A two-helix minibinder on a CUB domain-containing protein

The surface covered by the binder was a stretch of β-strands and adjoining loops on a CUB domain-containing protein from jawed vertebrates. It presented aromatic rings and methionines, with acidic side chains nearby.

Target sequence: SILMLILPLNEDLPIRLTDMFGEIQSPNFPDSYPSDSEVTWNISVPDGFKIKLYFMHFDLESSYLCEYDYVKVSSEDQELATFCGRETTDTEQAPGQQVILSPGPYMGLTFRSDFSNEERFTGFDAHYTAVDVDECLEKSDEELACDHYCHNYIGGYYCSCRFGYILHSDNRTSQTACTASSWRRVSSSP

Starting binder, 66 residues: QSSSEYKQELLEYAMRLLMKLQEQEQEFLERKAAAGGDDDDEDDEQYLAMLQRMIQQIREKIARLQ

Co-folded model of the target and the binder:
Amino acid sequence: SILMLILPLNEDLPIRLTDMFGEIQSPNFPDSYPSDSEVTWNISVPDGFKIKLYFMHFDLESSYLCEYDYVKVSSEDQELATFCGRETTDTEQAPGQQVILSPGPYMGLTFRSDFSNEERFTGFDAHYTAVDVDECLEKSDEELACDHYCHNYIGGYYCSCRFGYILHSDNRTSQTACTASSWRRVSSSP
Amino acid sequence: QSSSEYKQELLEYAMRLLMKLQEQEQEFLERKAAAGGDDDDEDDEQYLAMLQRMIQQIREKIARLQ
Repeated sequence: SILMLILPLNEDLPIRLTDMFGEIQSPNFPDSYPSDSEVTWNISVPDGFKIKLYFMHFDLESSYLCEYDYVKVSSEDQELATFCGRETTDTEQAPGQQVILSPGPYMGLTFRSDFSNEERFTGFDAHYTAVDVDECLEKSDEELACDHYCHNYIGGYYCSCRFGYILHSDNRTSQTACTASSWRRVSSSP
Repeated sequence: QSSSEYKQELLEYAMRLLMKLQEQEQEFLERKAAAGGDDDDEDDEQYLAMLQRMIQQIREKIARLQ
């Protein structure tokens, strides 16, 4: 155990979250969060989903442009939002009832507090939910490349054809093109 | 938007998603059975395992919301 005390205890590795539903709280919540703290959570859900995040509780010290204490929401290095302040008084800085939706299956949250210790702020309680993506509705016709019909399923989509057409026999989930069903021509060698 | 309203909305969503996943699991298994049953592709096994993990997580979430 002495060797374990020698290891650096200040590793600020992001906390990995892979559940489809989760709850993220500031340190010590619902007690006041500590000063000089920085914690990052990285959420990863299955392909075919996005992440929907909202706050059930939010009480951080307010500052100009949230430069001191904040919660920053990001996805793949794209900043989605930055929040600070109190729900009841700082309505332009605090998240309120906003819902934050990631563009894909990843979302990161970073909580930071500075060295200030004059007032007590209880922090935040955030909840996230994986939301299934209907690729037939969200992708363009060129991205889908289905000649006729698109059908959504959890984790992807598949194409189908109008009566009298068949899909190319290339592969399962990548089949997108339809050709007229002319078996008589194919089978009539003589 | 109260905590009670949120829990109810989440419960309804979780139940709808569970139904979708269970339906897709059933359809997948029926297609594999029709194709001969033993033509196991590693991708097929990974997809089924993914569905089953999601179903398990959602059932646990529903139980906690009730």

All structures and binding outcomes described here were computed rather than measured.

At the start, the binder's first helix laid Y6, L10, Y13, L17 and L21 along the target, from Y54 and M56 past F21 to F49 and I154. Its second helix set M54 against target M20, P46 and F49, and brought I58 and K61 onto target F21. Each step introduced mutations into the best design so far, called the parent.

The first step changed Y to R at position 6, where the tyrosine had hydrogen-bonded to target Y54 and rested against Y54, M56 and H127. Upon this mutation, the complex was predicted to form more readily, and the variant became the parent. The arginine still lay against target Y54 and M56 but now hydrogen-bonded to Q97. Its long, flexible side chain may have helped by combining nonpolar contact with reach toward a new polar partner.

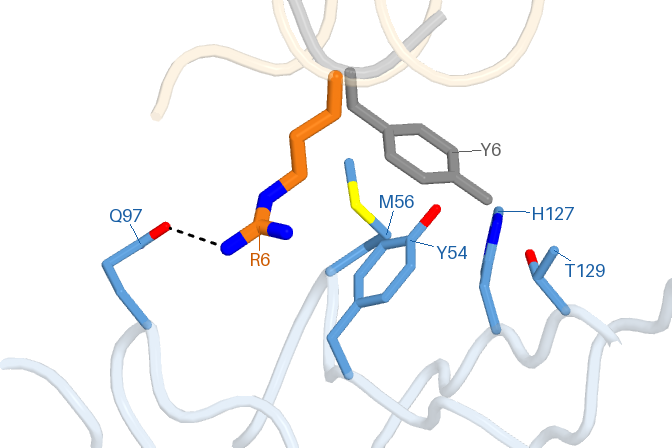
Y to R at position 6, with the old side chain gray, the new one orange, and target Y54, M56, Q97, H127 and T129 blue. These views use one predicted model apiece and draw its polar contacts as dashes; only those that persist from model to model count as bonds in the text.

The second step changed K to I at position 61, where the lysine had leaned on target F21. Against the parent, this variant lost heavily on predicted affinity and was dropped. The isoleucine touched the same ring, so the contacts did not explain the loss. Removing a positive charge or placing a β-branched residue in the helix may have mattered.

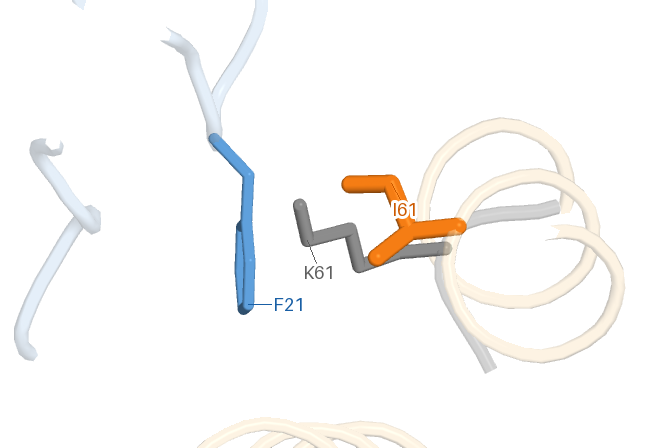
K to I at position 61, beside target F21.

Next came A to G at position 14, where the alanine had only grazed target F21. Modelled binding went down, and the parent was kept. The glycine also grazed the ring, but the binder shifted. Its R6 exchanged target Y54 and Q97 for a salt bridge with D125, its L10 gained target G22 and H127, and its L17 left target F49. Glycine, a poor helix former, may have loosened the first helix.

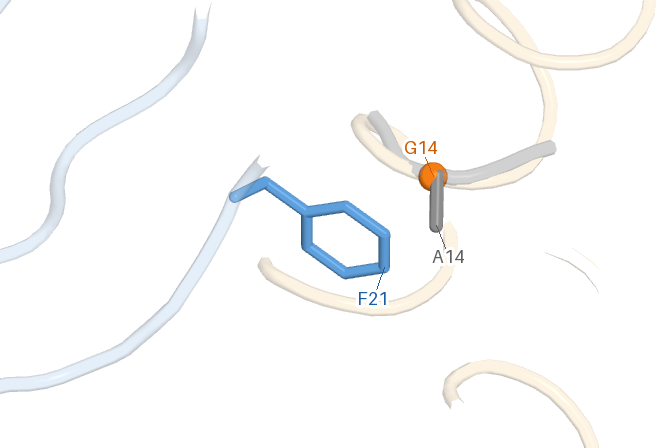
A to G at position 14 near target F21, with the old binder laid onto the new pose.

The fourth step combined Q to P at position 1, D to E at position 39 and Q to N at position 57. Binder Q1 had brushed target Q97, D39 had lacked a steady partner, and Q57 had hydrogen-bonded to the backbone of target M20. With these mutations, the complex was expected to form far less readily, and they were discarded. The variant could not be placed reliably on the target, and no single mutation could be blamed.

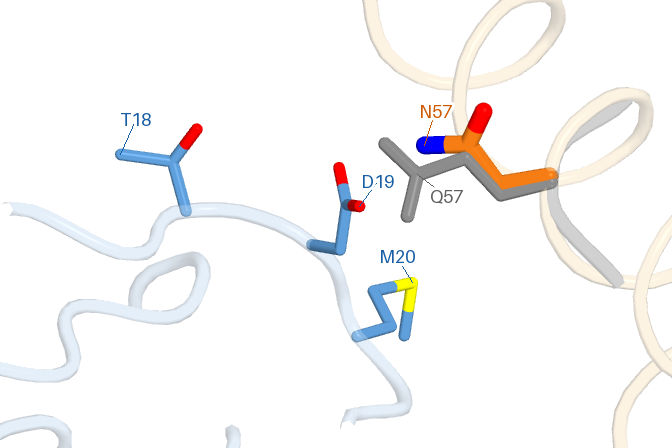
Q to N at position 57 near target T18, D19 and M20, with the variant laid onto the parent's pose.

The fifth step joined R to Y at position 6, A to G at position 14 and Q to N at position 57. The arginine had contacted target Y54, M56 and Q97, the alanine had skimmed F21, and the glutamine had bonded to the M20 backbone. The variant lost to the parent on computed affinity and was set aside. In a shifted pose, binder Y6 met target M56 and D125, and binder N57 hydrogen-bonded to target D19. Binder L17 again left target F49, and binder K20 lost its salt bridge with target D132. The resemblance to the third step suggested that the glycine contributed.

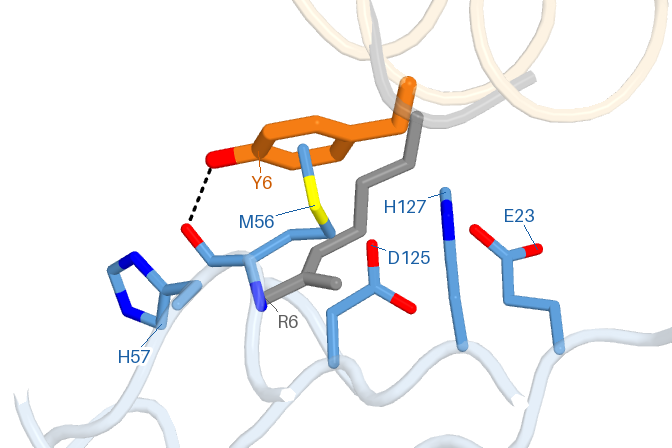
R to Y at position 6 near target E23, M56, H57, D125 and H127, with the old binder laid onto the new pose.

The sixth step changed Y to I at position 13. The tyrosine had lain against target T129 and hydrogen-bonded to A130 and D132. Predicted binding fell sharply, and the parent stood. No dependable pose emerged. A short, β-branched side chain perhaps could not reach far enough to make up for the tyrosine's contacts.

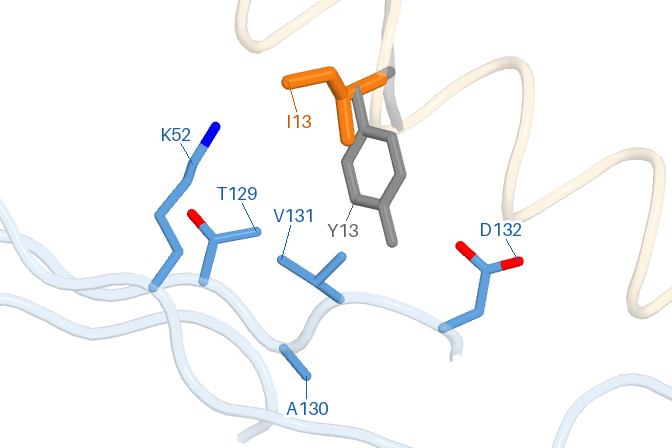
Y to I at position 13 near target K52, T129, A130, V131 and D132, with the variant laid onto the parent's pose.

The seventh step changed L to F at position 21, where the leucine had touched target I154. Upon this mutation, the modelled complex formed much less readily, so the leucine stayed. The binder's placement became uncertain, possibly because a rigid ring was too bulky for the space that leucine had occupied.

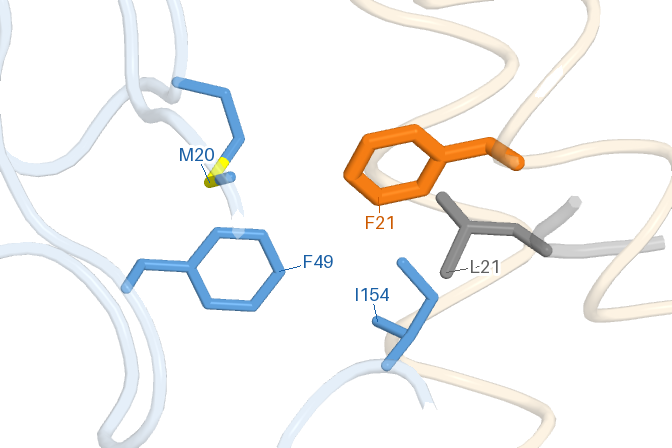
L to F at position 21, beside target M20, F49 and I154.

The eighth step introduced Q to N at position 1, M to H at position 54 and Q to R at position 57. Binder Q1 had brushed target Q97, M54 had covered target M20, P46 and F49, and Q57 had bonded to the target's M20 backbone. Against the parent, the variant won on predicted affinity, and all three mutations were carried forward. Binder N1 had no steady partner, H54 retained target M20 and P46, and R57 formed a salt bridge with target D19. Elsewhere, binder A14, L17 and M50 gained target F21, M20 and P46 respectively, while R6 lost target Y54 and Q97. The charge pair and added packing plausibly helped, though no mutation was isolated.

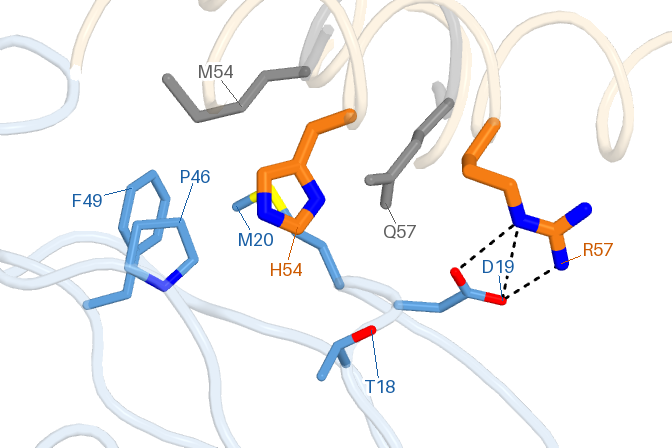
M to H at position 54 and Q to R at position 57, beside target T18, D19, M20, P46 and F49.

The ninth step made R to I at position 6, K to V at position 20 and H to V at position 54. On the target, the arginine had touched M56, the lysine I154, and the histidine M20 and P46. Computed binding dropped steeply, and none was kept. No trustworthy arrangement was found. Three β-branched replacements may have cost both reach and helix stability.

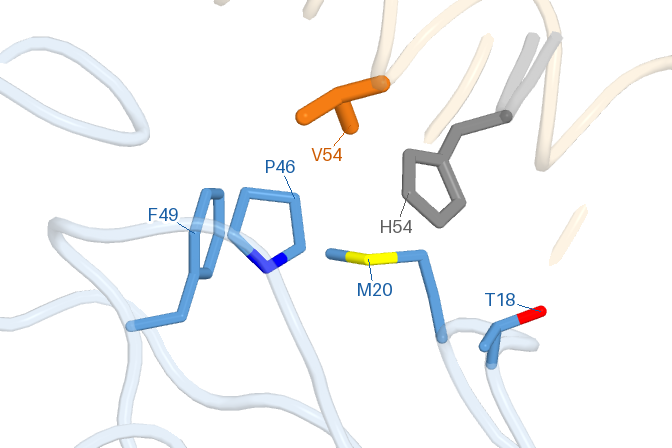
H to V at position 54, beside target T18, M20, P46 and F49.

The tenth step brought R to E at position 6, Y to F at position 13 and K to E at position 20. The arginine and lysine had touched target M56 and I154, while the tyrosine had met target F21 and T129 and bonded to the A130 backbone. The complex was predicted to form far less readily, and the parent remained. The variant had no well-defined pose. Two charge reversals near target aspartates offered one explanation, but their effect could not be separated from that of the missing hydroxyl.

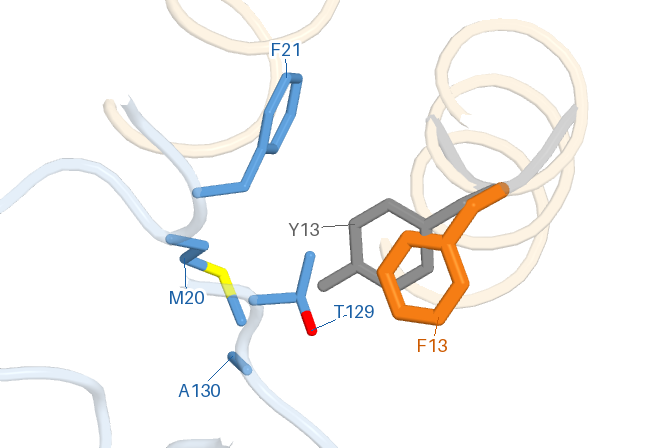
Y to F at position 13 near target M20, F21, T129 and A130, with the variant laid onto the parent's pose.

The eleventh step combined A to I at position 14, R to H at position 31 and R to M at position 57. Binder A14 had sat against target F21, R31 had grazed target Y153, and R57 had paired with target D19. This variant lost by a wide margin on expected affinity and was discarded. Its position on the target was unresolved. Crowding at position 14 and the loss of the salt bridge were both possible causes.

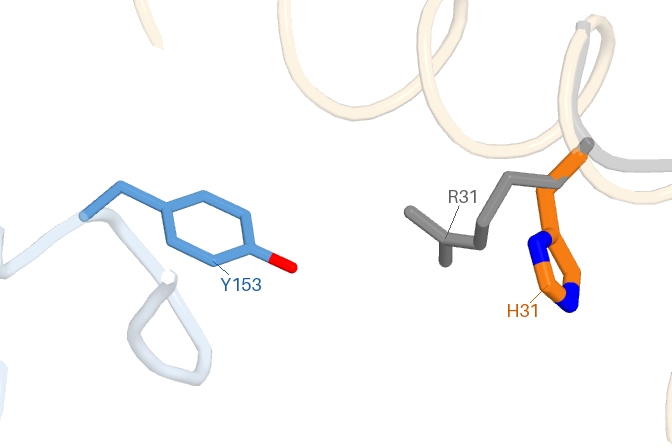
R to H at position 31 near target Y153, with the variant laid onto the parent's pose.

The twelfth step made L to V at position 10, L to V at position 17 and I to L at position 58. All three residues had pressed on target F21, and binder L17 also on target M20 and F49. Modelled binding went far down, leaving the parent in place. No reliable complex emerged. All three replacements were nonpolar, which suggested that side-chain length and shape mattered around this ring.

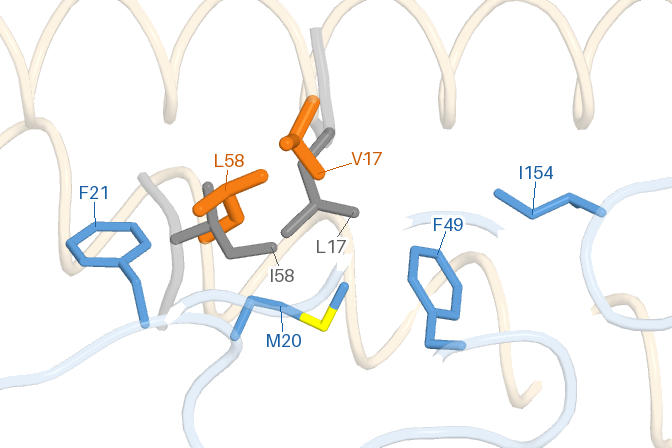
L to V at position 17 and I to L at position 58, beside target M20, F21, F49 and I154.

The thirteenth step introduced Y to M at position 13, M to K at position 50 and H to M at position 54. On the target, the tyrosine had engaged F21, T129 and the A130 backbone, the methionine P46, and the histidine M20 and P46. Upon these mutations, the complex was predicted to form far more readily, and the variant became the parent. The binder shifted, with M13 settling among target F21, Y54, H127, Y128 and T129. Binder M54 regained target F49, while K50 only skimmed target P46 and D47. Binder N1 bonded to the target's M56 backbone, R6 gained target F29 and D125, and K20 left target I154. Flexible methionines probably fitted these aromatic surfaces better than the polar rings had, although the credit belonged to the set.

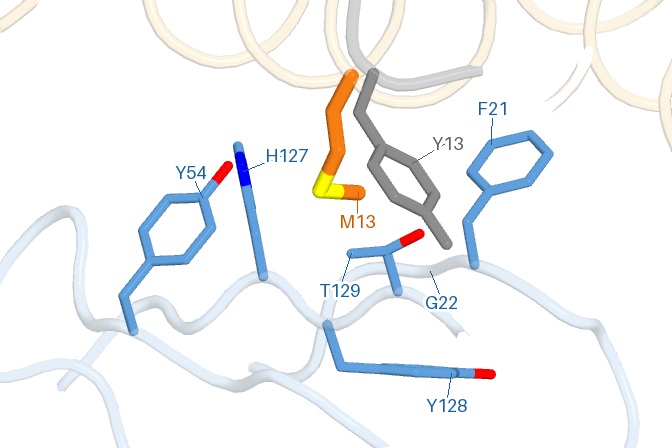
Y to M at position 13 near target F21, G22, Y54, H127, Y128 and T129, with the old binder laid onto the new pose.

The fourteenth step joined E to R at position 23, R to H at position 31 and I to V at position 58. Binder E23 had made no lasting contact, R31 had touched and hydrogen-bonded to target Y158, and I58 had lain on target M20 and F21. The variant roughly tied with the parent on predicted affinity and was not adopted. Binder R23 stayed free, H31 touched target Y158 without the hydrogen bond, and V58 kept the isoleucine's partners. The preserved packing probably accounted for the tolerance.

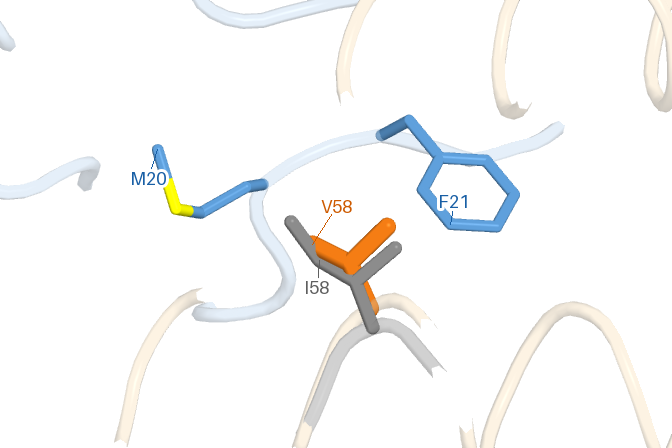
I to V at position 58, beside target M20 and F21.

The fifteenth step made E to D at position 9, Q to E at position 22 and E to A at position 30. Only binder E9 had steadily engaged the target, bonding to Y54 and lying against M56 and H127. Computed binding stayed about level, and the parent was retained. The aspartate kept those partners and added a hydrogen bond to target H127, while the other two positions remained unengaged. The extra contact brought no evident net gain.

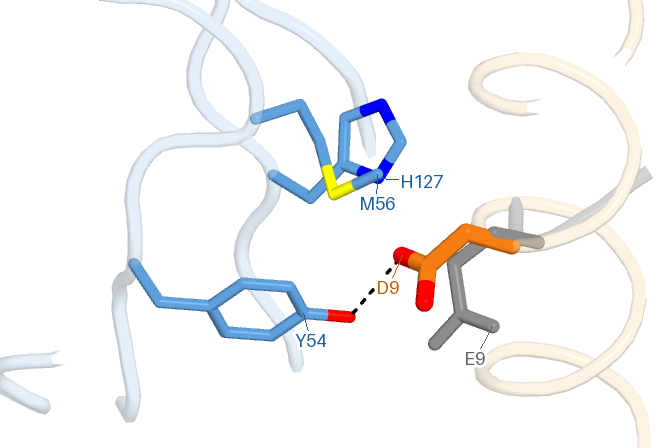
E to D at position 9, beside target Y54, M56 and H127.

The sixteenth step changed R to H at position 31 alone, where the arginine had rested on and bonded to target Y158. The complex was expected to form about as readily, and the parent was kept. The histidine preserved both interactions, suggesting that either side chain could serve there.

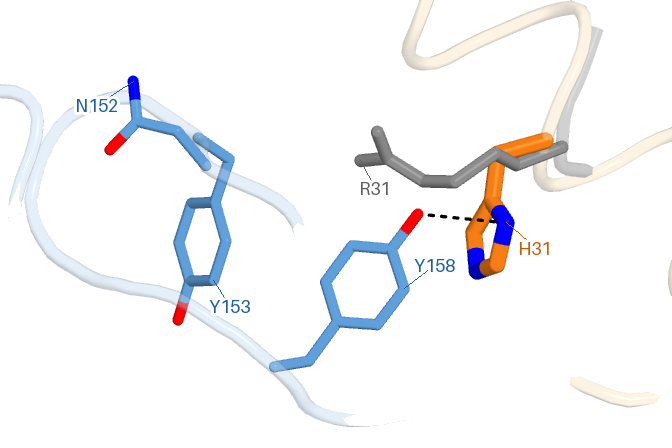
R to H at position 31, beside target N152, Y153 and Y158.

The best design overall came from the thirteenth step. It had a confidently modelled interface and was predicted to bind far better than the start. It carried Q to N at position 1, Y to R at position 6, Y to M at position 13, M to K at position 50 and Q to R at position 57, with position 54 back at methionine.

Final binder: NSSSERKQELLEMAMRLLMKLQEQEQEFLERKAAAGGDDDDEDDEQYLAKLQRMIQRIREKIARLQ

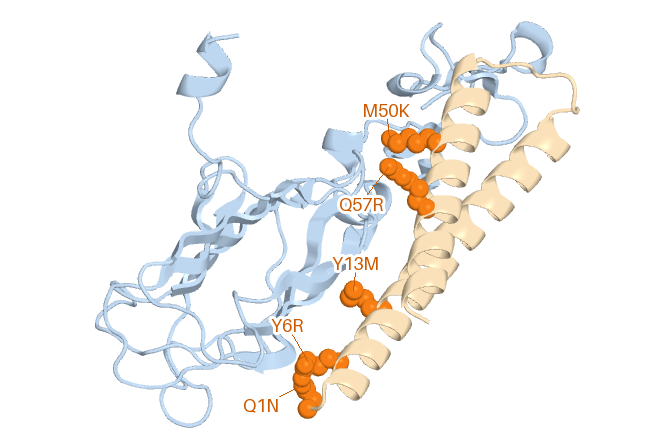
The whole final complex, with the target pale blue, the binder pale orange, and side chains that differ from the start as orange spheres.

The predictions favored a closely fitted nonpolar face over target M20, F21 and F49. Binder L10, M13, A14, L17, I58, I62 and L65 surrounded target F21, while binder L21 and M54 covered target M20 and F49. The best combination had flexible methionines at positions 13 and 54, a small alanine at 14, and leucines at 10, 17 and 21. Around this core, the models favored long, positive side chains, with binder R6 and K61 ending up paired with target D125 and D19. Binder Q24 and Y47, never varied, extended the interface to target I154.

The predictions tolerated either acidic residue at binder position 9, arginine or histidine at 31, and isoleucine or valine at 58. They disfavored isoleucine at 13 or 61, glycine at 14 and phenylalanine at 21, each tested alone. With less certainty about the individual mutations, they also disfavored combinations that shortened the core leucines, enlarged position 14, or put acidic or β-branched residues at positions 6 and 20.